# Mutating an antibody Fv against a Rhodospirillales antibiotic biosynthesis monooxygenase

Target sequence: MFVIVAEFLIKPEKIADFHKVIGKQAEASVAEEAGCLQFDVVQSEENPAAFILYEVYANAAAFDEDHITIPRFEKFLAEANTMVAEDPLVRRMTRIFANAE

Starting Fv, with heavy (H:) and light (L:) chains each numbered sequentially: VH: DVQLQESGPSLVKPSQTLSLTCSVTGDSITGLYWSWIRKFPGNRLEYMGFVLYGDFAYYNPSLKSRISITRDTSKNQYYLDLNSVTTEDTATYYCANFFLDYWGQGTLVTVSA VL: DIVLTQSPATLSVTPGNSVSLSCRASQSVGDYLHWYQQKSHESPRLLIKYATTLESGIPSRFSGSGSGTDFTLSINSVETEDFGMYFCQQSYKTPKTFGGGTKLEIK

Folding the sequences together gives this model.
């Protein structure tokens, strides 16, 4: 399983808006993209402007060729671009263990 | 108020690599993505690709393995490399943001022996 | 690739009159259709995004309509600064593609 871990820092006045935008993106990604298997969003308790996205894909192409090229992603970027305080940090990972669901 | 400016050679020989730089200036330079577009003689526009936050890149399949788009956020710059050029790559090259609402002035690159 | 066909290729108009420019997509692009103006020796300028949304700073005489495959850019009471090239662009399916353009010129 291919994993993207993305760290977003959000402008303080945009935190509530980002909750809505990222929640919609996360839900639609799993519902509409066969290759997106999981999309969890967590917010730091110490810094409410800091978010981590944990995204699980069937393979790297599900992200690199599908997820980032679909129209819904473009609409997400349009909104998020007004909300981010700095360049997001992103790590490409392989999930080496997962508990059974 | 974001401003973009292309720089690089105006003449490139066939089989060489075309290398361009886009320099970004203005109030907000924290953009999630950066694009390259070219306009051929005869007014045909072609979207070449983008580089995204996290350095992910998308390339138009018509350019396949010939193209590379990269960025250096510490310099507020992003780059186009197009390998193995031919005279058919003669065009005006533009850098732009993802929504294509901020464009550079464009730079004409002629590929000629 | 999604082909965008713009018509007419050239449109001559007297300032003060209204015009409509057409863009037809080879398959549905939903509302992921955008309009640009390009004057001589200038870069393209975004006018309308997502078929109908006027970009900030663009005069209200510009408007967009349509969805799916048939789109229209309308200019009410054309002004002399409006002459130039107009392009549509789709962002529905990769690669993003542009139409061939319509030249708006003074009659």
């Amino acid at each position: 399983m291919f994993v993207i871990v993305a760290e977003f820092l959000i402008k303080p006045e945009k935190i509530a808006d980002f909750h809505k935008v990222i929640g919609k993106q996360a839900e639609a990604s799993v519902a509409e993209e066969a290759g997106c298997l999981q999309f969890d969003v967590v917010q730091s308790e110490e810094n409410p402007a800091a978010f981590i996205l944990y995204e699980v894909y069937a393979n790297a192409a599900a992200f690199d060729e599908d997820h980032i090229t679909i129209p819904r992603f473009e609409k997400f970027l349009a909104e998020a671009n007004t909300m981010v305080a700095e360049d997001p940090l992103v790590r490409r990972m392989t999930r080496i263990f997962a508990n059974a669901e | 108020d974001v401003q973009l400016q292309e720089s690089g050679p105006s003449l490139v020989k066939p089989s060489q690599t075309l290398s361009l730089t886009c320099s970004v200036t203005g109030d907000s330079i924290t953009g999630l993505y950066w694009s390259w577009i070219r306009k051929f003689p005869g007014n045909r526009l072609e979207y070449m690709g983008f580089v995204l936050y996290g350095d992910f890149a998308y390339y138009n399949p018509s350019l396949k393995s010939r193209i590379s788009i990269t960025r250096d956020t510490s310099k507020n710059q992003y780059y186009l490399d197009l390998n193995s050029v031919t005279t058919e790559d003669t065009a005006t090259y533009y850098c732009a943001n993802f929504f294509l609402d901020y464009w550079g002035q464009g730079t004409l690159v002629t590929v000629s022996a | 690739d999604i082909v965008l066909t713009q018509s007419p290729a050239t449109l001559s108009v007297t300032p003060g009159n209204s015009v409509s420019l057409s863009c037809r997509a080879s398959q549905s692009v939903g509302d992921y259709l955008h309009w640009y103006q390009q004057k001589s020796h200038e870069s393209p300028r975004l006018l309308i995004k997502y078929a109908t949304t006027l970009e900030s700073g663009i005069p209200s005489r510009f408007s967009g309509s349509g969805s799916g495959t048939d789109f229209t850019l309308s200019i009410n009471s054309v002004e002399t600064e409006d002459f130039g090239m107009y392009f549509c662009q789709q962002s529905y399916k990769t690669p993003k593609t542009f139409g061939g353009g319509t030249k708006l010129e003074i009659k």

All structures and effects here are computational predictions, not measurements.

## H:p.Tyr53Asn + L:p.Lys96Val

H:Tyr53, in CDR-H2, rests against the target's Phe8, Phe73, Leu77, Pro88 and Val90, while L:Lys96, in CDR-L3, forms a salt bridge with Glu74. Would these mutations strengthen the grip?

Prediction: No, it weakens sharply, leaving no reliable binding pose. Asparagine is small and polar for such a hydrophobic patch, and valine cannot pair with a carboxylate. Either could be responsible.

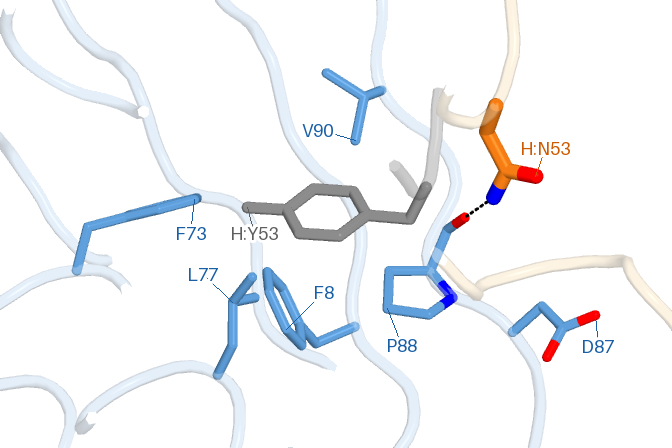
H:p.Tyr53Asn near the target's Phe8, Phe73 and Leu77, with the old side chain gray, the new one orange and target residues blue. Throughout, dashed lines are the polar contacts of just the one model drawn; only those that persist from model to model count as bonds in the text.

## H:p.Phe99Ser

H:Phe99, in CDR-H3, leans on the target's Ala78. Does serine gain or lose affinity?

Prediction: It gains affinity and becomes the incumbent. H:Ser99 just grazes Glu74. A small hydroxyl side chain may suit that acidic neighbor better than a phenyl ring, though so light a contact hardly explains the gain.

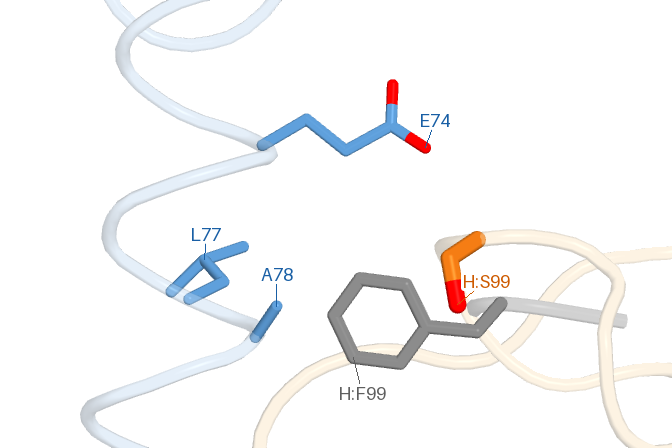
H:p.Phe99Ser beside the target's Glu74, Leu77 and Ala78.

## H:p.Gly31His + H:p.Leu32Tyr + L:p.Thr94Gln

In CDR-H1, H:Gly31 brushes the target's Asp87, and H:Leu32 nestles against Ala80, Asn81, Val84 and Pro88. L:Thr94, in CDR-L3, meets Thr69. Is binding enhanced by this variant?

Prediction: No, it is greatly diminished, with no trustworthy placement for the Fv. Every mutation adds bulk, so crowding is plausible, but none can be singled out.

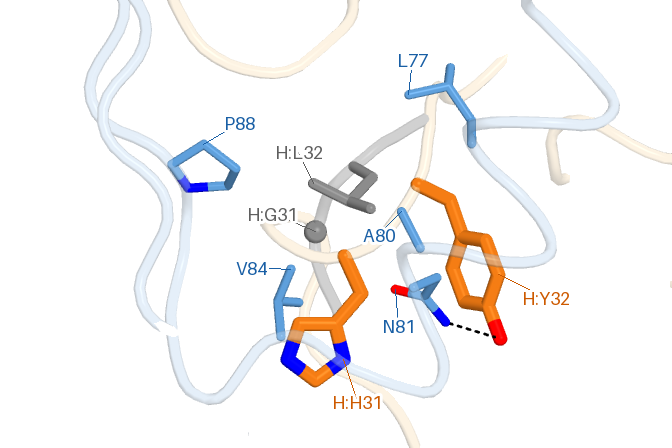
H:p.Leu32Tyr and H:p.Gly31His near the target's Ala80, Asn81, Val84 and Pro88.

## H:p.Phe50Ile + H:p.Tyr53Ile + H:p.Tyr58Trp

Within CDR-H2, H:Phe50 contacts the target's Ile68, H:Tyr53 covers the patch around Phe73, and H:Tyr58 lies against Thr69. Would this trio tighten the hold?

Prediction: No, it loosens severely, and the complex becomes uncertain. All the new side chains are hydrophobic, which suggests that shape matters too.

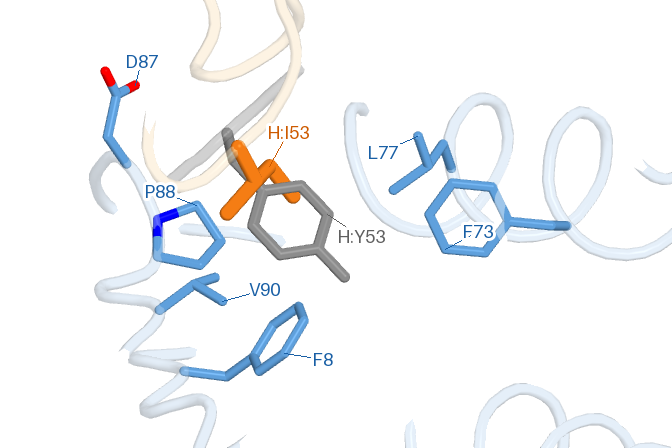
H:p.Tyr53Ile among the target's Phe8, Phe73, Leu77 and Val90.

## H:p.Tyr53Leu

Here only H:Tyr53 changes, the ring bridging the target's helical Phe73 and Leu77 and its strand residues Phe8 and Val90. Does affinity rise or fall against the incumbent?

Prediction: It falls steeply, and no convincing pose emerges. Leucine is hydrophobic, but probably lacks the reach and flat face to span this patch.

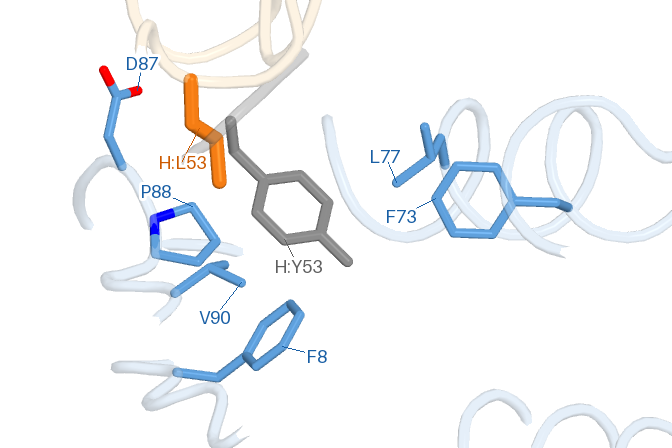
H:p.Tyr53Leu facing the target's Phe8, Phe73, Leu77 and Val90.

## H:p.Leu32His

H:Leu32 sits where the target's helix, at Ala80 and Asn81, gives way to the loop carrying Val84 and Pro88. Does histidine enhance binding?

Prediction: No, binding is much diminished and the docking unreliable. A rigid, polar ring may fit this spot poorly, consistent with the earlier variant that put tyrosine here.

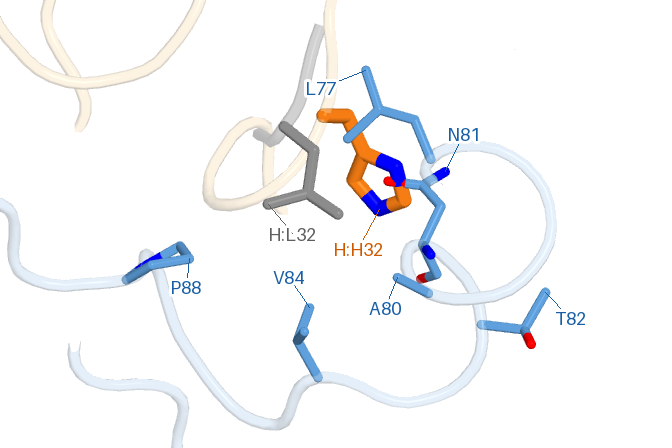
H:p.Leu32His, laid onto the earlier design's pose, near the target's Ala80, Asn81, Val84 and Pro88.

## H:p.Tyr53Lys

H:Tyr53 touches only nonpolar target residues, although acidic Asp87 is nearby. Would lysine strengthen the grip?

Prediction: No, it weakens greatly, with no dependable pose. Lysine has length, but it likely brings a charge into hydrophobic surroundings while giving up the ring's broad packing.

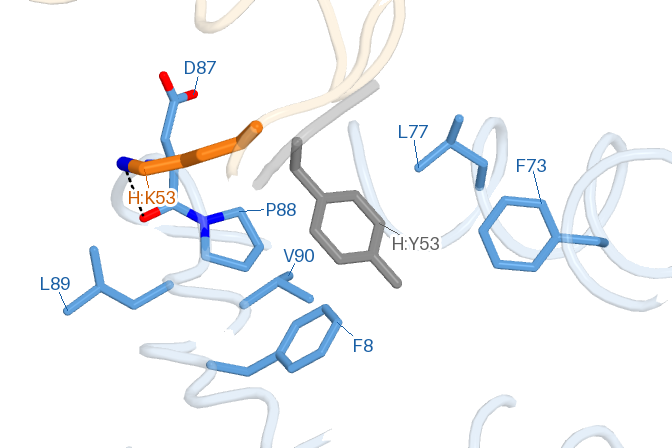
H:p.Tyr53Lys with the target's Phe8, Phe73, Asp87 and Val90.

## H:p.Leu52Val

H:Leu52, in CDR-H2, presses against the target's Ile68 and Phe73. Does valine gain or lose affinity?

Prediction: It loses a great deal, and the binding arrangement is left in doubt. Valine is shorter and branches closer to the backbone, so it may fall short of these helical residues.

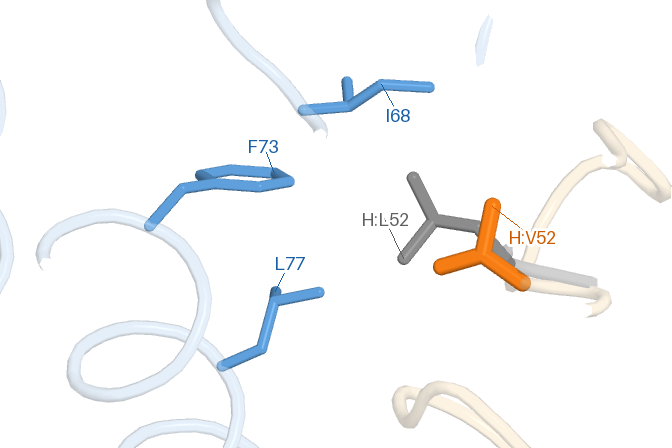
H:p.Leu52Val opposite the target's Ile68, Phe73 and Leu77.

## H:p.Thr30Arg

In the incumbent, H:Thr30 of CDR-H1 touches the target's Val84, on a loop that also carries Glu86 and Asp87. Is binding enhanced by arginine?

Prediction: No, it is heavily diminished, and no credible complex forms. Despite the nearby acids, arginine may be too long for the space.

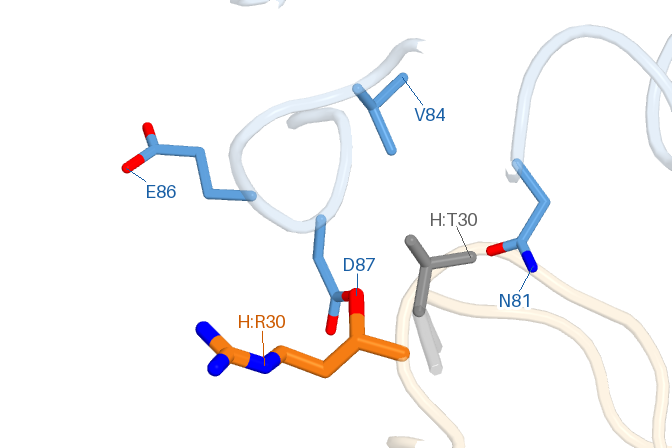
H:p.Thr30Arg beside the target's Val84, Glu86 and Asp87.

## H:p.Phe50Leu

The ring of H:Phe50 rests on the target's Ile68. Would leucine hold the target more firmly?

Prediction: No, the hold is far weaker and the pose uncertain. That modest contact alone does not explain so large a drop. The ring may also brace neighboring binder side chains, a job that leucine, or the isoleucine tried earlier, might do poorly.

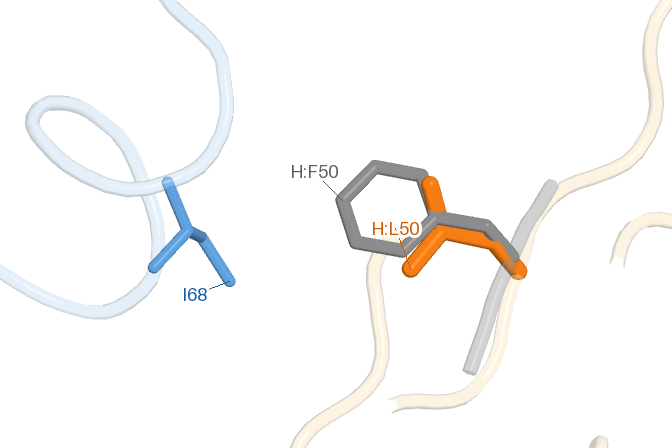
H:p.Phe50Leu next to the target's Ile68.

## H:p.Phe56Trp + H:p.Phe98Tyr + L:p.Tyr32Phe

H:Phe56, in CDR-H2, contacts the target's Ile4, Phe63, Val90 and Arg92. H:Phe98, in CDR-H3, lies along Leu77, Ala78 and Asn81, and L:Tyr32, in CDR-L1, meets Pro71 and Lys75. Do these aromatic swaps gain or lose affinity?

Prediction: They lose heavily, yielding no reliable pose. A larger ring, an added hydroxyl or a missing hydroxyl could each disturb the fit, and their effects cannot be separated.

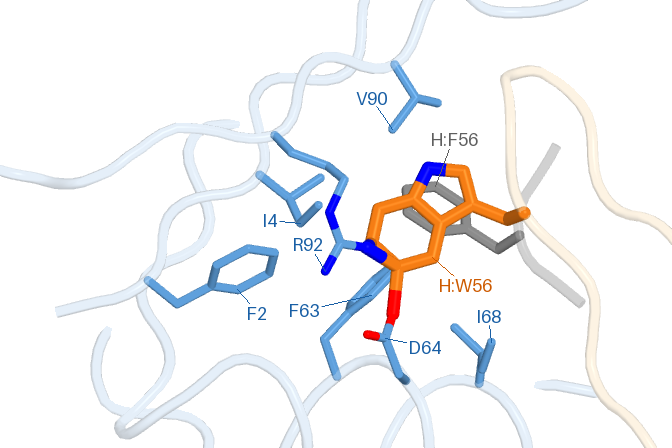
H:p.Phe56Trp near the target's Ile4, Phe63, Val90 and Arg92.

## H:p.Phe98Tyr + H:p.Ser99Asn + L:p.Ser91Asp

H:Phe98 lines the target's helix around Leu77. H:Ser99 skims Glu74, while L:Ser91, in CDR-L3, lightly touches Pro71 and Glu74. Does this variant enhance binding?

Prediction: No, binding drops markedly, with the Fv's position unresolved. Aspartate could repel Glu74. Tyrosine at H:98 is also suspect, having appeared in another poor variant, but it is never tested alone.

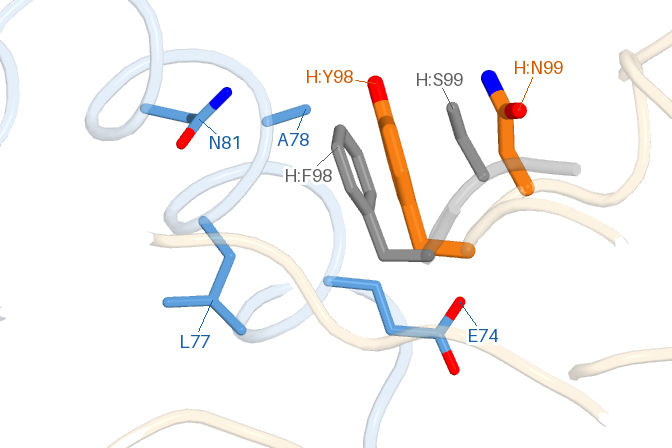
H:p.Phe98Tyr and H:p.Ser99Asn along the target's Glu74, Leu77, Ala78 and Asn81.

## H:p.Phe50Leu + H:p.Gly54Pro + H:p.Phe98Asp

H:Phe50 meets the target's Ile68, H:Gly54 in CDR-H2 grazes Val90, and H:Phe98 covers Leu77, Ala78 and Asn81. Would these mutations strengthen the grip?

Prediction: No, it weakens drastically, without a believable pose. H:p.Phe50Leu already does this much damage alone. Proline might also distort the loop, and aspartate likely suits Leu77 poorly.

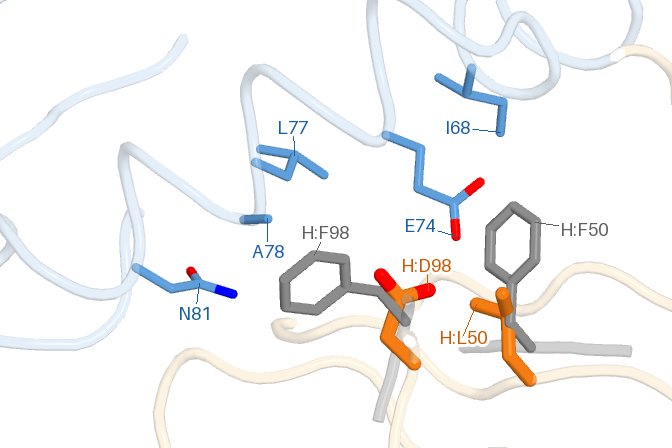
H:p.Phe98Asp and H:p.Phe50Leu with the target's Ile68, Glu74 and Leu77.

## H:p.Phe56Leu + L:p.Tyr92Asp

H:Phe56 reaches the target's Ile4, Phe63, Val90 and Arg92, whereas L:Tyr92, in CDR-L3, only brushes Pro71. Does this pair gain or lose affinity?

Prediction: It gains affinity and takes over as the incumbent. H:Leu56 keeps Phe63 and Val90 but releases Ile4 and Arg92, and L:Asp92 still just skims Pro71.

Elsewhere, H:Thr30 settles against Asp87, the H:Gly31 backbone hydrogen-bonds to that residue, and H:Tyr33 hydrogen-bonds to Glu74. H:Leu32 leaves Ala80, Val84 and Pro88. The gain may come from the Fv reseating to make these polar contacts, though neither mutation can be credited alone.

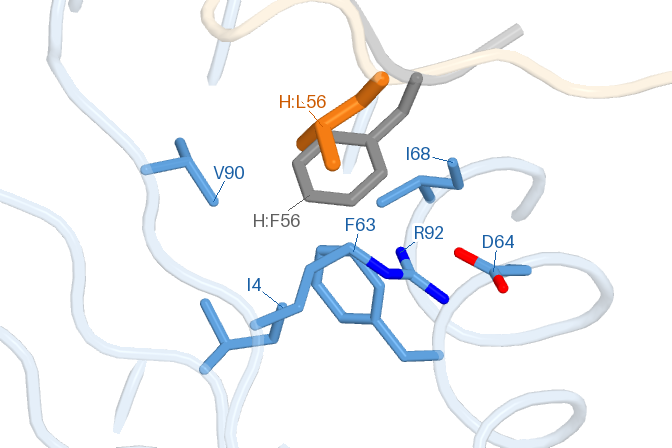
H:p.Phe56Leu near the target's Ile4, Phe63, Val90 and Arg92.

## H:p.Leu32Gly + H:p.Tyr33Gly + L:p.Thr94Ala

H:Leu32 now contacts the target's Leu77 and Asn81. Its CDR-H1 neighbor H:Tyr33 lies against Leu77 and Glu74, hydrogen-bonding to the latter, and L:Thr94 touches Thr69. Is binding enhanced by this variant?

Prediction: Yes, greatly enhanced, making this the incumbent. Both glycines only graze Leu77, with H:Gly32 also brushing Asn81, and L:Ala94 retains Thr69. H:Phe98 loses Ala78, but H:Tyr53 regains contact with Phe8 and Phe73, and the H:Gly54 backbone forms a hydrogen bond with Asp87.

Trimming CDR-H1 may let CDR-H2 seat more closely, which would also fit the poor showing of rings at H:32. The individual contributions remain unknown.

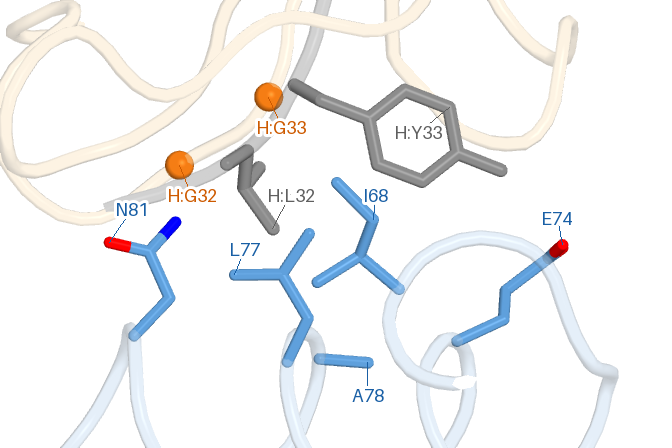
H:p.Leu32Gly and H:p.Tyr33Gly across from the target's Glu74, Leu77 and Asn81.

## The design with H:p.Leu32Gly + H:p.Tyr33Gly + H:p.Phe56Leu + H:p.Phe99Ser + L:p.Tyr92Asp + L:p.Thr94Ala

This is the best design overall, with a confidently modelled interface and far stronger predicted binding than the starting Fv.

Final sequence: VH: DVQLQESGPSLVKPSQTLSLTCSVTGDSITGGGWSWIRKFPGNRLEYMGFVLYGDLAYYNPSLKSRISITRDTSKNQYYLDLNSVTTEDTATYYCANFSLDYWGQGTLVTVSA VL: DIVLTQSPATLSVTPGNSVSLSCRASQSVGDYLHWYQQKSHESPRLLIKYATTLESGIPSRFSGSGSGTDFTLSINSVETEDFGMYFCQQSDKAPKTFGGGTKLEIK

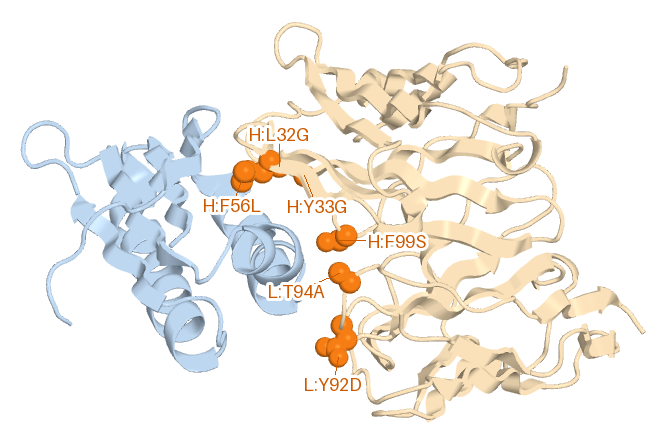
The final complex, with the target pale blue, the binder pale orange and side chains that differ from the start as orange spheres.

## What the target wants from a binder

The predictions favor a well-fitted hydrophobic core built on CDR-H2. Tyrosine at H:53 spans the target's Phe8, Phe73, Leu77, Pro88 and Val90. Phenylalanine at H:50 and leucine at H:52 cover Ile68, while leucine suffices at H:56 against Phe63 and Val90. From CDR-H3, H:Phe98 adds contact with Phe73, Glu74 and Leu77.

Around that core, the final model gives polar partners to the target's acids. Asp87 takes a salt bridge from framework H:Arg71 and backbone hydrogen bonds from H:Gly31 and H:Gly54. Glu74 pairs with L:Lys96 and hydrogen-bonds to H:Ser99. Small side chains are favored at H:99 and, as a group, at H:32, H:33 and L:94.

The predictions argue against giving up the rings at H:50 and H:53, shortening H:Leu52, or introducing arginine at H:30 or histidine at H:32.